Interviewer: The target is the PDZ domain of human Ligand of Numb protein X 2: TIEIHRSNPYIQLGISIVGGNETPLINIVIQEVYRDGVIARDGRLLAGDQILQVNNYNISNVSHNYARAVLSQPCNTLHLTVLRER

The starting binder is an antibody Fv: VH: EVQLVQSGAEVKKPGASVKVSCKASGYTLSLYDIHWVRQAPGQGLEWIGGISLLFDTIKYRRKFQGRVTMTADTSTSTVYMELSSLRSEDTAVYYCTRENNTLVGYHFQYWGQGTLVTVSS VL: DVQVTQSPSSLSASVGDRVTITCRSSQSVSDEYDLAELSWYLHKPGKAPQLLIYGASYRASGVPDRFSGSGSGTDFTLTISSLQPEDFATYYCLQSLSKPWTFGQGTKVEIK

The two are predicted to dock like this:
């Protein structure tokens, strides 16, 4: 679990995602971490990481658009459960 | 840095085919969709279609269905668009572009330099 | 298919002018969670198109503050608050909610 803090809760995380349960890639995977975003400044997340949970929302078997909606919700403290496969 | 480098200009006769290449670097080709867009002289931008390497799916605009084929070679990080049965109205600059999806929208941030295809007799 | 119509088709303006370009779609381009799939591009002859705005209102990296986007549903606006010499170009909106993705017909911004 990774904790990300944003003083402005409306600042975008600066990532893109692929996947969703309507696609062959069922889980939500970070596609890109943009250089100037909150996630990039934190530094712990990488392209290829799977996001399984966002605060109290499980996104391990959900639609792409649901995952986007959950991840784009404004909040000051973001708890991410992430899986990185070897 | 993400780069898309396209093959050079082509001159073709009506009825021929053209195959334009788009070599990708700076990212993992198989994780992103590649789209093709063209602009004929004096005209606006026109979406032709896209290929999803991740999901192994392809979508073409209906007017090109049956004449266009999009393929990829992951070993060379290259995507191809082939347009057959060329007509003079297919004269255009053809661009490859990579689909980006931020949490707040799909868009085309990275573009190839364009390939001029001229169809003349 | 979603039709996208830009207005005006062309305009003449001077450096320093405020320019407004509109984009109207034949049906809503917002998804079920109210995310608008509308982006704006600048295109100059001999160059690849350049992304300005995505998600209706989010400025792409490196795009000057004078460019802004707004709108929802079927009606969208690109505004250039103070036109600069490098802004004379053709502008396109793109809907990306449903395939085939469709561009507007373009708006040419010319020097007066």
């Amino acid at each position: 679990t990774i904790e990300i803090h944003r003083s402005n809760p409306y600042i975008q995380l600066g990532i893109s995602i692929v996947g969703g349960n309507e696609t062959p890639l069922i889980n939500i995977v970070i596609q890109e971490v943009y250089r100037d975003g909150v996630i990039a400044r934190d530094g712990r997340l990488l392209a290829g990481d799977q996001i399984l949970q966002v605060n109290n929302y499980n996104i391990s078997n959900v639609s792409h658009n649901y995952a986007r909606a959950v991840l784009s919700q404004p909040c000051n403290t973001l708890h991410l459960t992430v899986l990185r496969e070897r | 840095e993400v780069q898309l480098v396209q093959s050079g200009a082509e001159v073709k006769k009506p009825g021929a085919s053209v195959k334009v290449s788009c070599k990708a670097s700076g990212y993992t080709l198989s994780l992103y969709d590649i789209h093709w867009v063209r602009q004929a002289p004096g005209q606006g931008l026109e979406w032709i279609g896209g290929i999803s390497l991740l999901f192994d799916t392809i979508k073409y605009r209906r007017k090109f269905q049956g004449r266009v084929t999009m393929t990829a070679d992951t070993s060379t990080s290259t995507v191809y668009m082939e347009l057959s049965s060329l007509r003079s109205e297919d004269t255009a600059v053809y661009y490859c572009t990579r689909e980006n999806n931020t949490l707040v929208g799909y868009h085309f941030q990275y573009w190839g330099q364009g390939t001029l295809v001229t169809v003349s007799s | 298919d979603v039709q996208v119509t830009q207005s005006p088709s062309s305009l003449s303006a001077s450096v320093g002018d405020r320019v407004t370009i509109t984009c109207r779609s034949s049906q809503s381009v917002s998804d079920e969670y109210d995310l608008a799939e509308l982006s704006w591009y600048l295109h100059k002859p001999g160059k690849a198109p350049q992304l300005l705005i995505y998600g209706a209102s989010y400025r792409a990296s490196g795009v000057p503050d004078r460019f802004s986007g707004s709108g929802s549903g079927t009606d969208f606006t690109l505004t250039i608050s103070s036109l600069q010499p490098e802004d004379f170009a053709t502008y396109y909106c793109l809907q990306s909610l449903s395939k085939p993705w469709t561009f507007g017909q373009g708006t040419k911004v010319e020097i007066k």

Where is the site?

Designer: It spans strand residues I15 to V18 and I30 to E32, a helix including H64, N65, R68, L71 and S72, and loop residues such as Q12, L25 and Y34. Target residues have no prefix, while H: and L: mark the binder's heavy and light chains, each numbered sequentially. All structures and outcomes here are computed predictions, plausible but untested by experiment.

Interviewer: The first step pairs L:E32S with L:Y58E. Is that deleterious to binding?

Designer: Probably, according to the prediction. One substitution removes a negative charge from CDR-L1, and the other replaces an aromatic ring in CDR-L2 with an acid. Neither this variant nor the start can be placed reliably on the target, so contacts offer no explanation, and neither change can be singled out. The starting design stays.

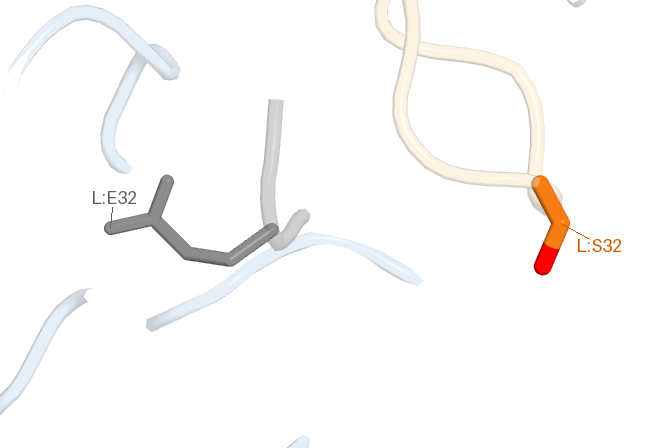
L:E32S, with the old binder laid onto the new pose, the old side chain gray and the new orange; target residues, blue in close-ups, are too distant to appear. Dashes in these pictures mark polar contacts in a single prediction; some don't hold up in repeat predictions, and the text doesn't count them.

Interviewer: How does H:N100D compare with the best design so far?

Designer: Its predicted affinity is a close match. An amide in CDR-H3 becomes an acid of similar size, but the binder still has no dependable pose. The substitution is left out.

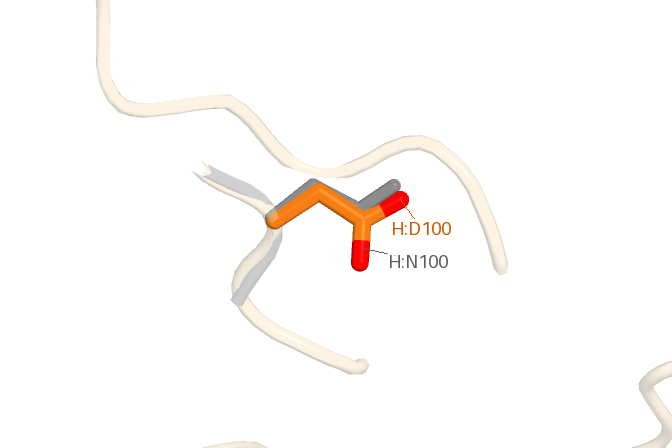
H:N100D, with the old binder laid onto the new pose and no target residue near enough to draw.

Interviewer: Describe how the H:Y32H variant binds.

Designer: It is predicted to bind more tightly than the start, and it becomes the best design so far. A credible pose now emerges, in which this CDR-H1 histidine rests against Q31 and E32 and hydrogen-bonds to both the backbone and side chain of Q31. Its compact ring, able to donate and accept hydrogen bonds, may suit this polar strand better than the longer tyrosine.

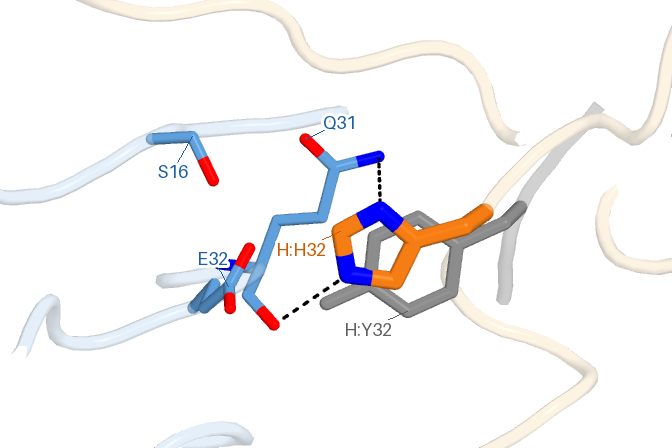
H:Y32H with target residues S16, Q31 and E32.

Interviewer: Does H:L103P reduce affinity?

Designer: No, predicted affinity stays about where it is. The CDR-H3 leucine lies between strand and helix, touching L13, I15, I17, R68 and L71, whereas proline touches I15, L71 and S72. Elsewhere, hydrogen bonds form from the H:N101 backbone to Q31 and from H:H107 to Y34, while H:H32 loses one to Q31 and L:Y54 loses one to Q12. These changes may cancel out, and the step is not adopted.

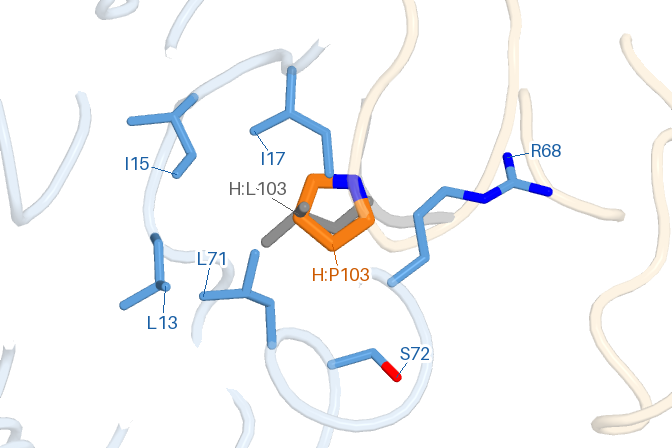
H:L103P among target residues L13, I15, I17, R68, L71 and S72.

Interviewer: Should H:N100I and H:L103P together go into affinity maturation?

Designer: Yes, the pair is expected to boost binding, and both are carried forward. H:I100 lies against Y34, where asparagine makes a hydrogen bond, and the proline again meets I15, L71 and S72. Since proline alone is neutral, the gain points to isoleucine, at least alongside that proline. Covering an aromatic ring with a nonpolar side chain may be worth more than a hydrogen bond that water could also supply.

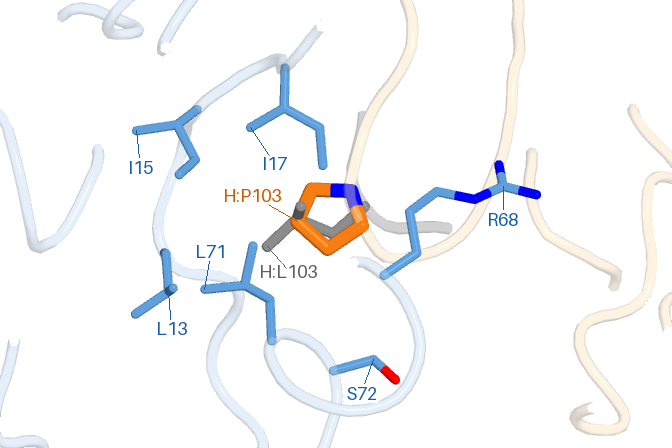
H:L103P, one of the paired substitutions, with target residues L13, I15, I17, R68, L71 and S72.

Interviewer: Is L:E37W deleterious?

Designer: Yes, severely so in the prediction. The CDR-L1 glutamate forms a salt bridge with R68 on the helix, and with tryptophan the binder has no reliable placement. Lost charge pairing, added bulk or both could be responsible. Glutamate stays.

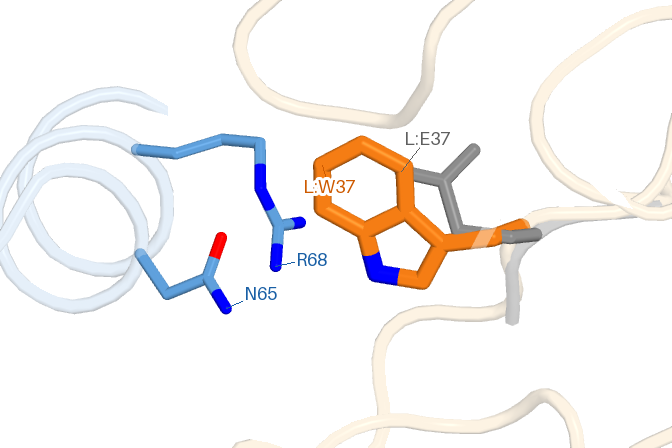
L:E37W with target residues N65 and R68.

Interviewer: How does L:S30T compare in affinity with the best design so far?

Designer: The two are predicted to be about level. Neither serine nor threonine makes lasting contact with the target from this CDR-L1 position, so the extra methyl group presumably has little to offer. Contacts of H:F55 with L25 and L:E32 with N65 drop away without evident cost. Serine is retained.

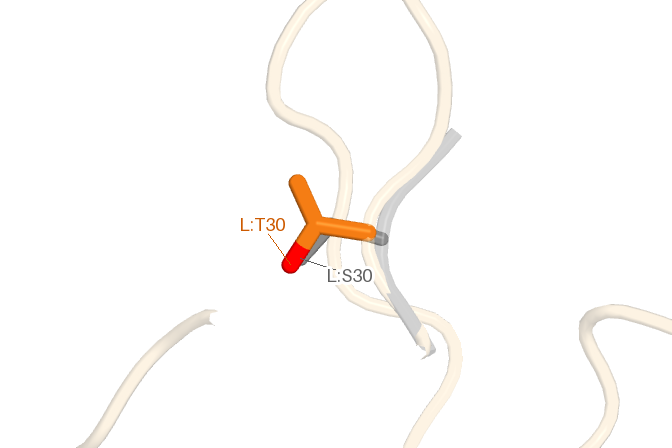
L:S30T, with no target residue close enough to show.

Interviewer: Describe binding with H:P103I.

Designer: It is modelled to bind much as the best design so far does, so proline stays. Isoleucine touches I17 and L71 in place of I15, L71 and S72. Meanwhile H:N101 trades hydrogen bonds with the I17 backbone and H64 for one from its own backbone to Q31. Leucine, proline and isoleucine all reach L71, which suggests that this hydrophobic patch accepts several nonpolar shapes.

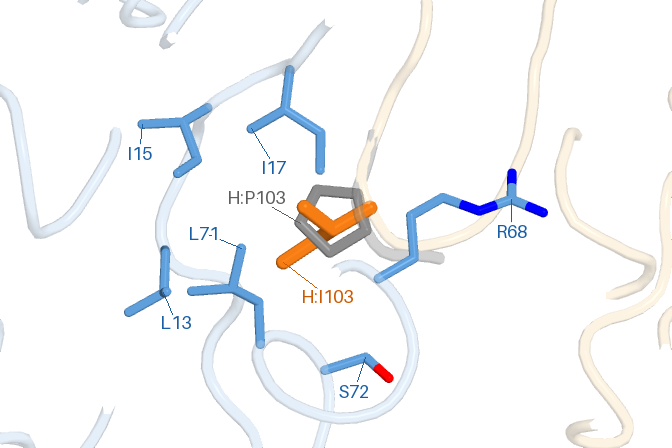
H:P103I among target residues L13, I15, I17, R68, L71 and S72.

Interviewer: Does L:L35E reduce affinity?

Designer: Yes, predicted affinity falls, and leucine is kept. This CDR-L1 leucine leans on R68. Glutamate might seem a natural partner for arginine, but it hydrogen-bonds to S72 instead, and the salt bridge from L:D31 to R68 disappears. New heavy-chain contacts do not compensate. My inference is that nonpolar support for R68 serves better than another charge in an already acidic loop.

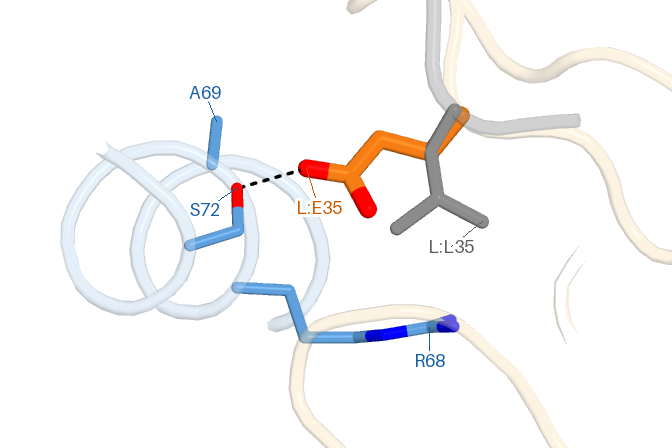
L:L35E with target residues R68, A69 and S72.

Interviewer: Should the reversion H:H32Y go into affinity maturation?

Designer: No, it is expected to undermine binding. In this design histidine simply rests on Q31, and tyrosine keeps that contact while adding hydrogen bonds to the Q31 backbone and to E32. However, H:I100 comes away from Y34, H:F55 from L25 and H:V104 from Q12. The larger ring may win its local bonds at the expense of the wider fit.

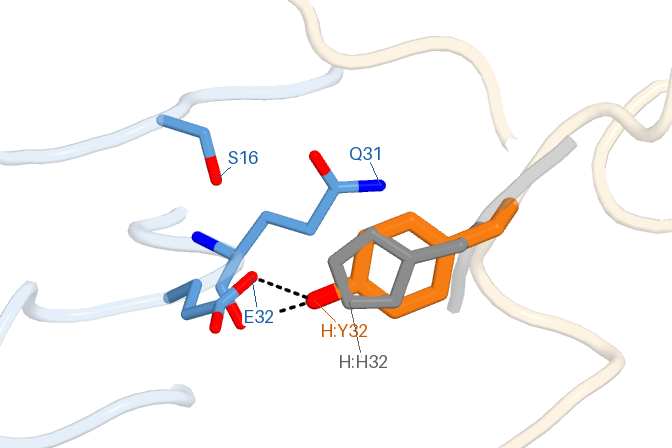
H:H32Y with target residues S16, Q31 and E32.

Interviewer: Is H:Y106E harmful to binding?

Designer: Yes, it is predicted to be deleterious, so tyrosine remains. The CDR-H3 tyrosine only grazes H64 and R68, and glutamate merely brushes R68 without forming a salt bridge. Such faint contacts explain little. H:N101 loses its hydrogen bonds to the I17 backbone and H64, but that also happens with the neutral H:P103I, so the cause is unclear.

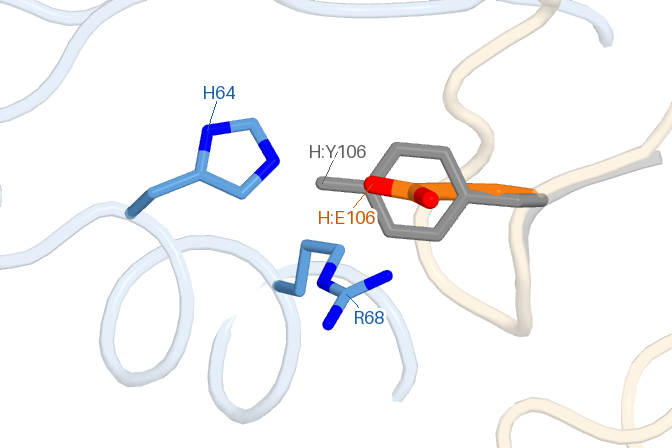
H:Y106E with target residues H64 and R68.

Interviewer: Where does H:G105W stand against the best design so far?

Designer: It falls far short in predicted affinity and is dropped. This CDR-H3 glycine sits just within reach of R68, and tryptophan leaves the binder without a convincing pose. There may be no room for a large ring, or the loop may need a backbone shape that glycine adopts more easily.

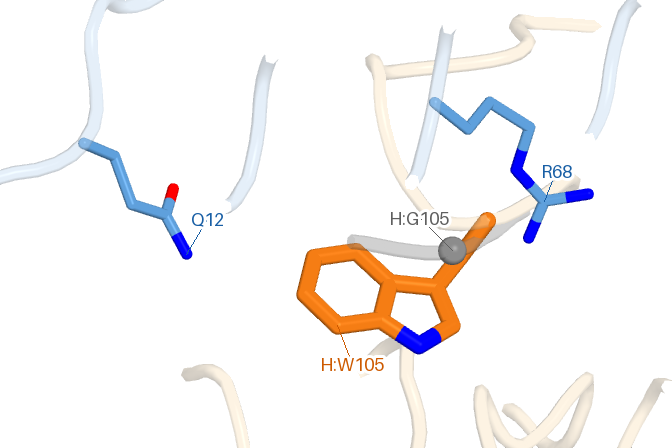
H:G105W with target residues Q12 and R68.

Interviewer: Describe how the L:L35D variant binds.

Designer: Much more weakly than the best design so far, by prediction. Leucine's contact with R68 is given up, and no trustworthy pose remains. Both acids therefore fare poorly here, supporting the idea that the position needs a nonpolar surface. Aspartate may do worse because it is shorter and holds its charge closer to the acidic loop. Leucine stays.

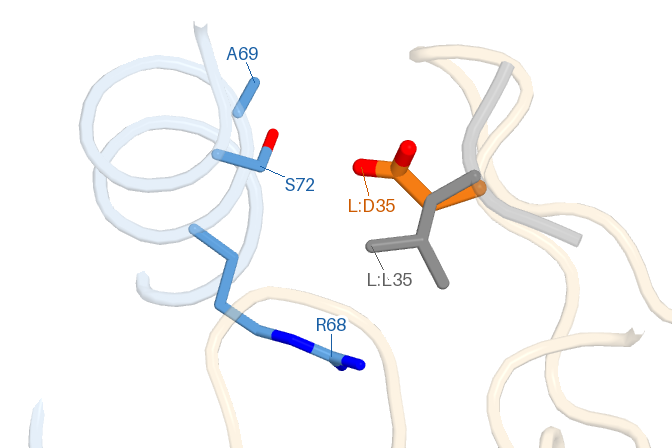
L:L35D with target residues R68, A69 and S72.

Interviewer: Does L:D31N lower affinity?

Designer: No, it raises predicted affinity and gives a new best design so far. The CDR-L1 aspartate touches N65 and forms a salt bridge with R68, while asparagine hydrogen-bonds to N65. Elsewhere H:L54 gains contact with L25, and H:N101 gains two hydrogen bonds to Q31 while giving up one to the I17 backbone and one to H64. Because L:E37 already pairs with R68, a second acid may be dispensable, leaving a neutral amide the better fit.

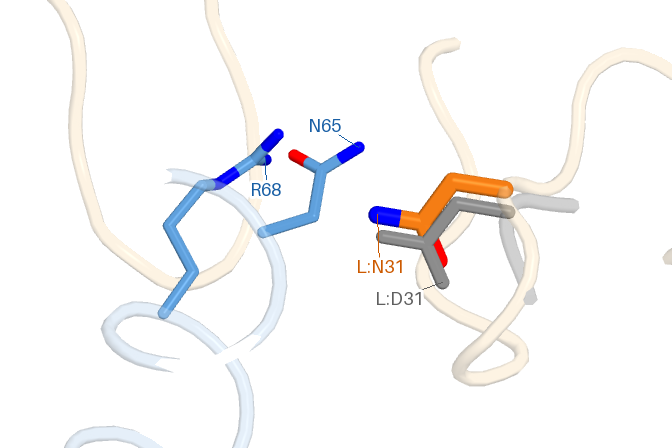
L:D31N with target residues N65 and R68.

Interviewer: On this new background, does H:H32Y belong in affinity maturation?

Designer: No, it again weakens modelled binding. Histidine hydrogen-bonds to Q31 and lies against both Q31 and E32. Tyrosine still touches Q31, but bonds to its backbone and leaves E32. As in the earlier reversion, H:I100 loses Y34, and this time H:L54 loses L25, again suggesting that the bigger ring disturbs packing elsewhere. Histidine is kept.

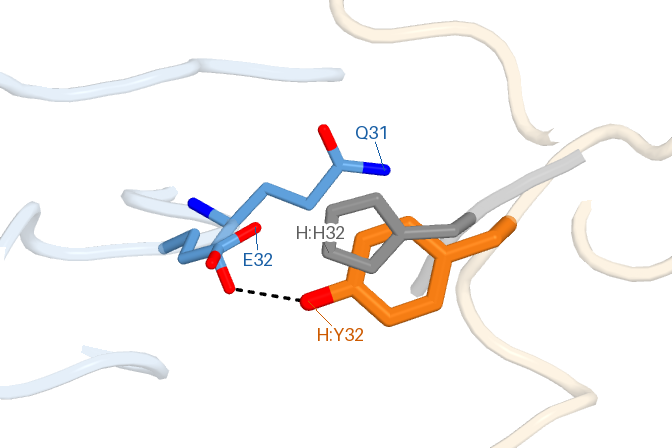
H:H32Y with target residues Q31 and E32.

Interviewer: Is H:L31M deleterious?

Designer: No, it is predicted to be neutral. Either residue at this CDR-H1 position sits against Q31 and hydrogen-bonds to it through the binder's backbone, which probably explains the tolerance. The contact of H:L54 with L25 and the bond from L:N31 to N65 are lost with no clear penalty. Leucine stays.

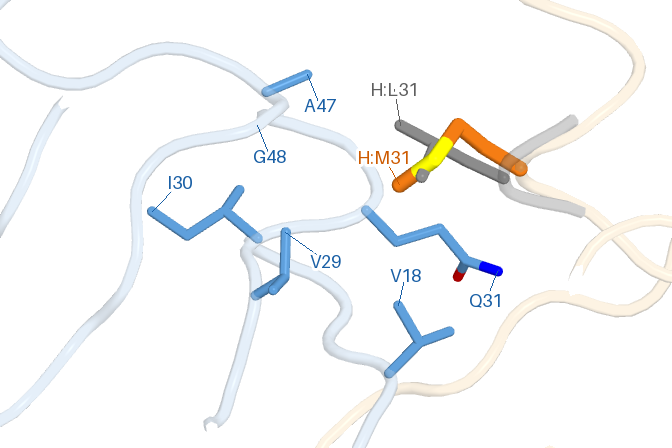
H:L31M with target residues V18, V29, I30, Q31, A47 and G48.

Interviewer: Which design is best overall?

Designer: The one carrying H:Y32H, H:N100I, H:L103P and L:D31N: VH: EVQLVQSGAEVKKPGASVKVSCKASGYTLSLHDIHWVRQAPGQGLEWIGGISLLFDTIKYRRKFQGRVTMTADTSTSTVYMELSSLRSEDTAVYYCTREINTPVGYHFQYWGQGTLVTVSS VL: DVQVTQSPSSLSASVGDRVTITCRSSQSVSNEYDLAELSWYLHKPGKAPQLLIYGASYRASGVPDRFSGSGSGTDFTLTISSLQPEDFATYYCLQSLSKPWTFGQGTKVEIK

It is predicted to bind far better than the start, although confidence in its interface is only moderate.

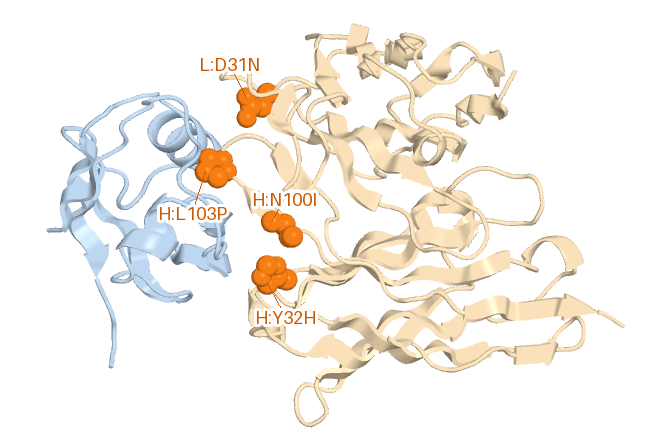
The whole final complex, with the target pale blue, the binder pale orange and the side chains that differ from the start as orange spheres.

Interviewer: What does this target want from a binder?

Designer: Around Q31, E32 and Y34, the predictions favor a compact polar ring at H:H32 and a nonpolar side chain at H:I100. The modelled interface also has H:R98 forming a salt bridge with E32, H:N101 pairing backbone to backbone with I17, and H:L54 and H:F55 covering L25, though no step tests those positions. Beside L71, H:P103 does about as well as leucine or isoleucine.

On the helix, they favor surrounding R68 with an acid at L:E37 and a nonpolar neighbor at L:L35, while the neutral amide of L:N31 bonds to N65. They also favor keeping the tiny H:G105 and the aromatic H:Y106. They argue against tryptophan in place of L:E37 or H:G105, tyrosine in place of H:H32, and acids in place of L:L35 or H:Y106, however inviting the nearby arginine looks.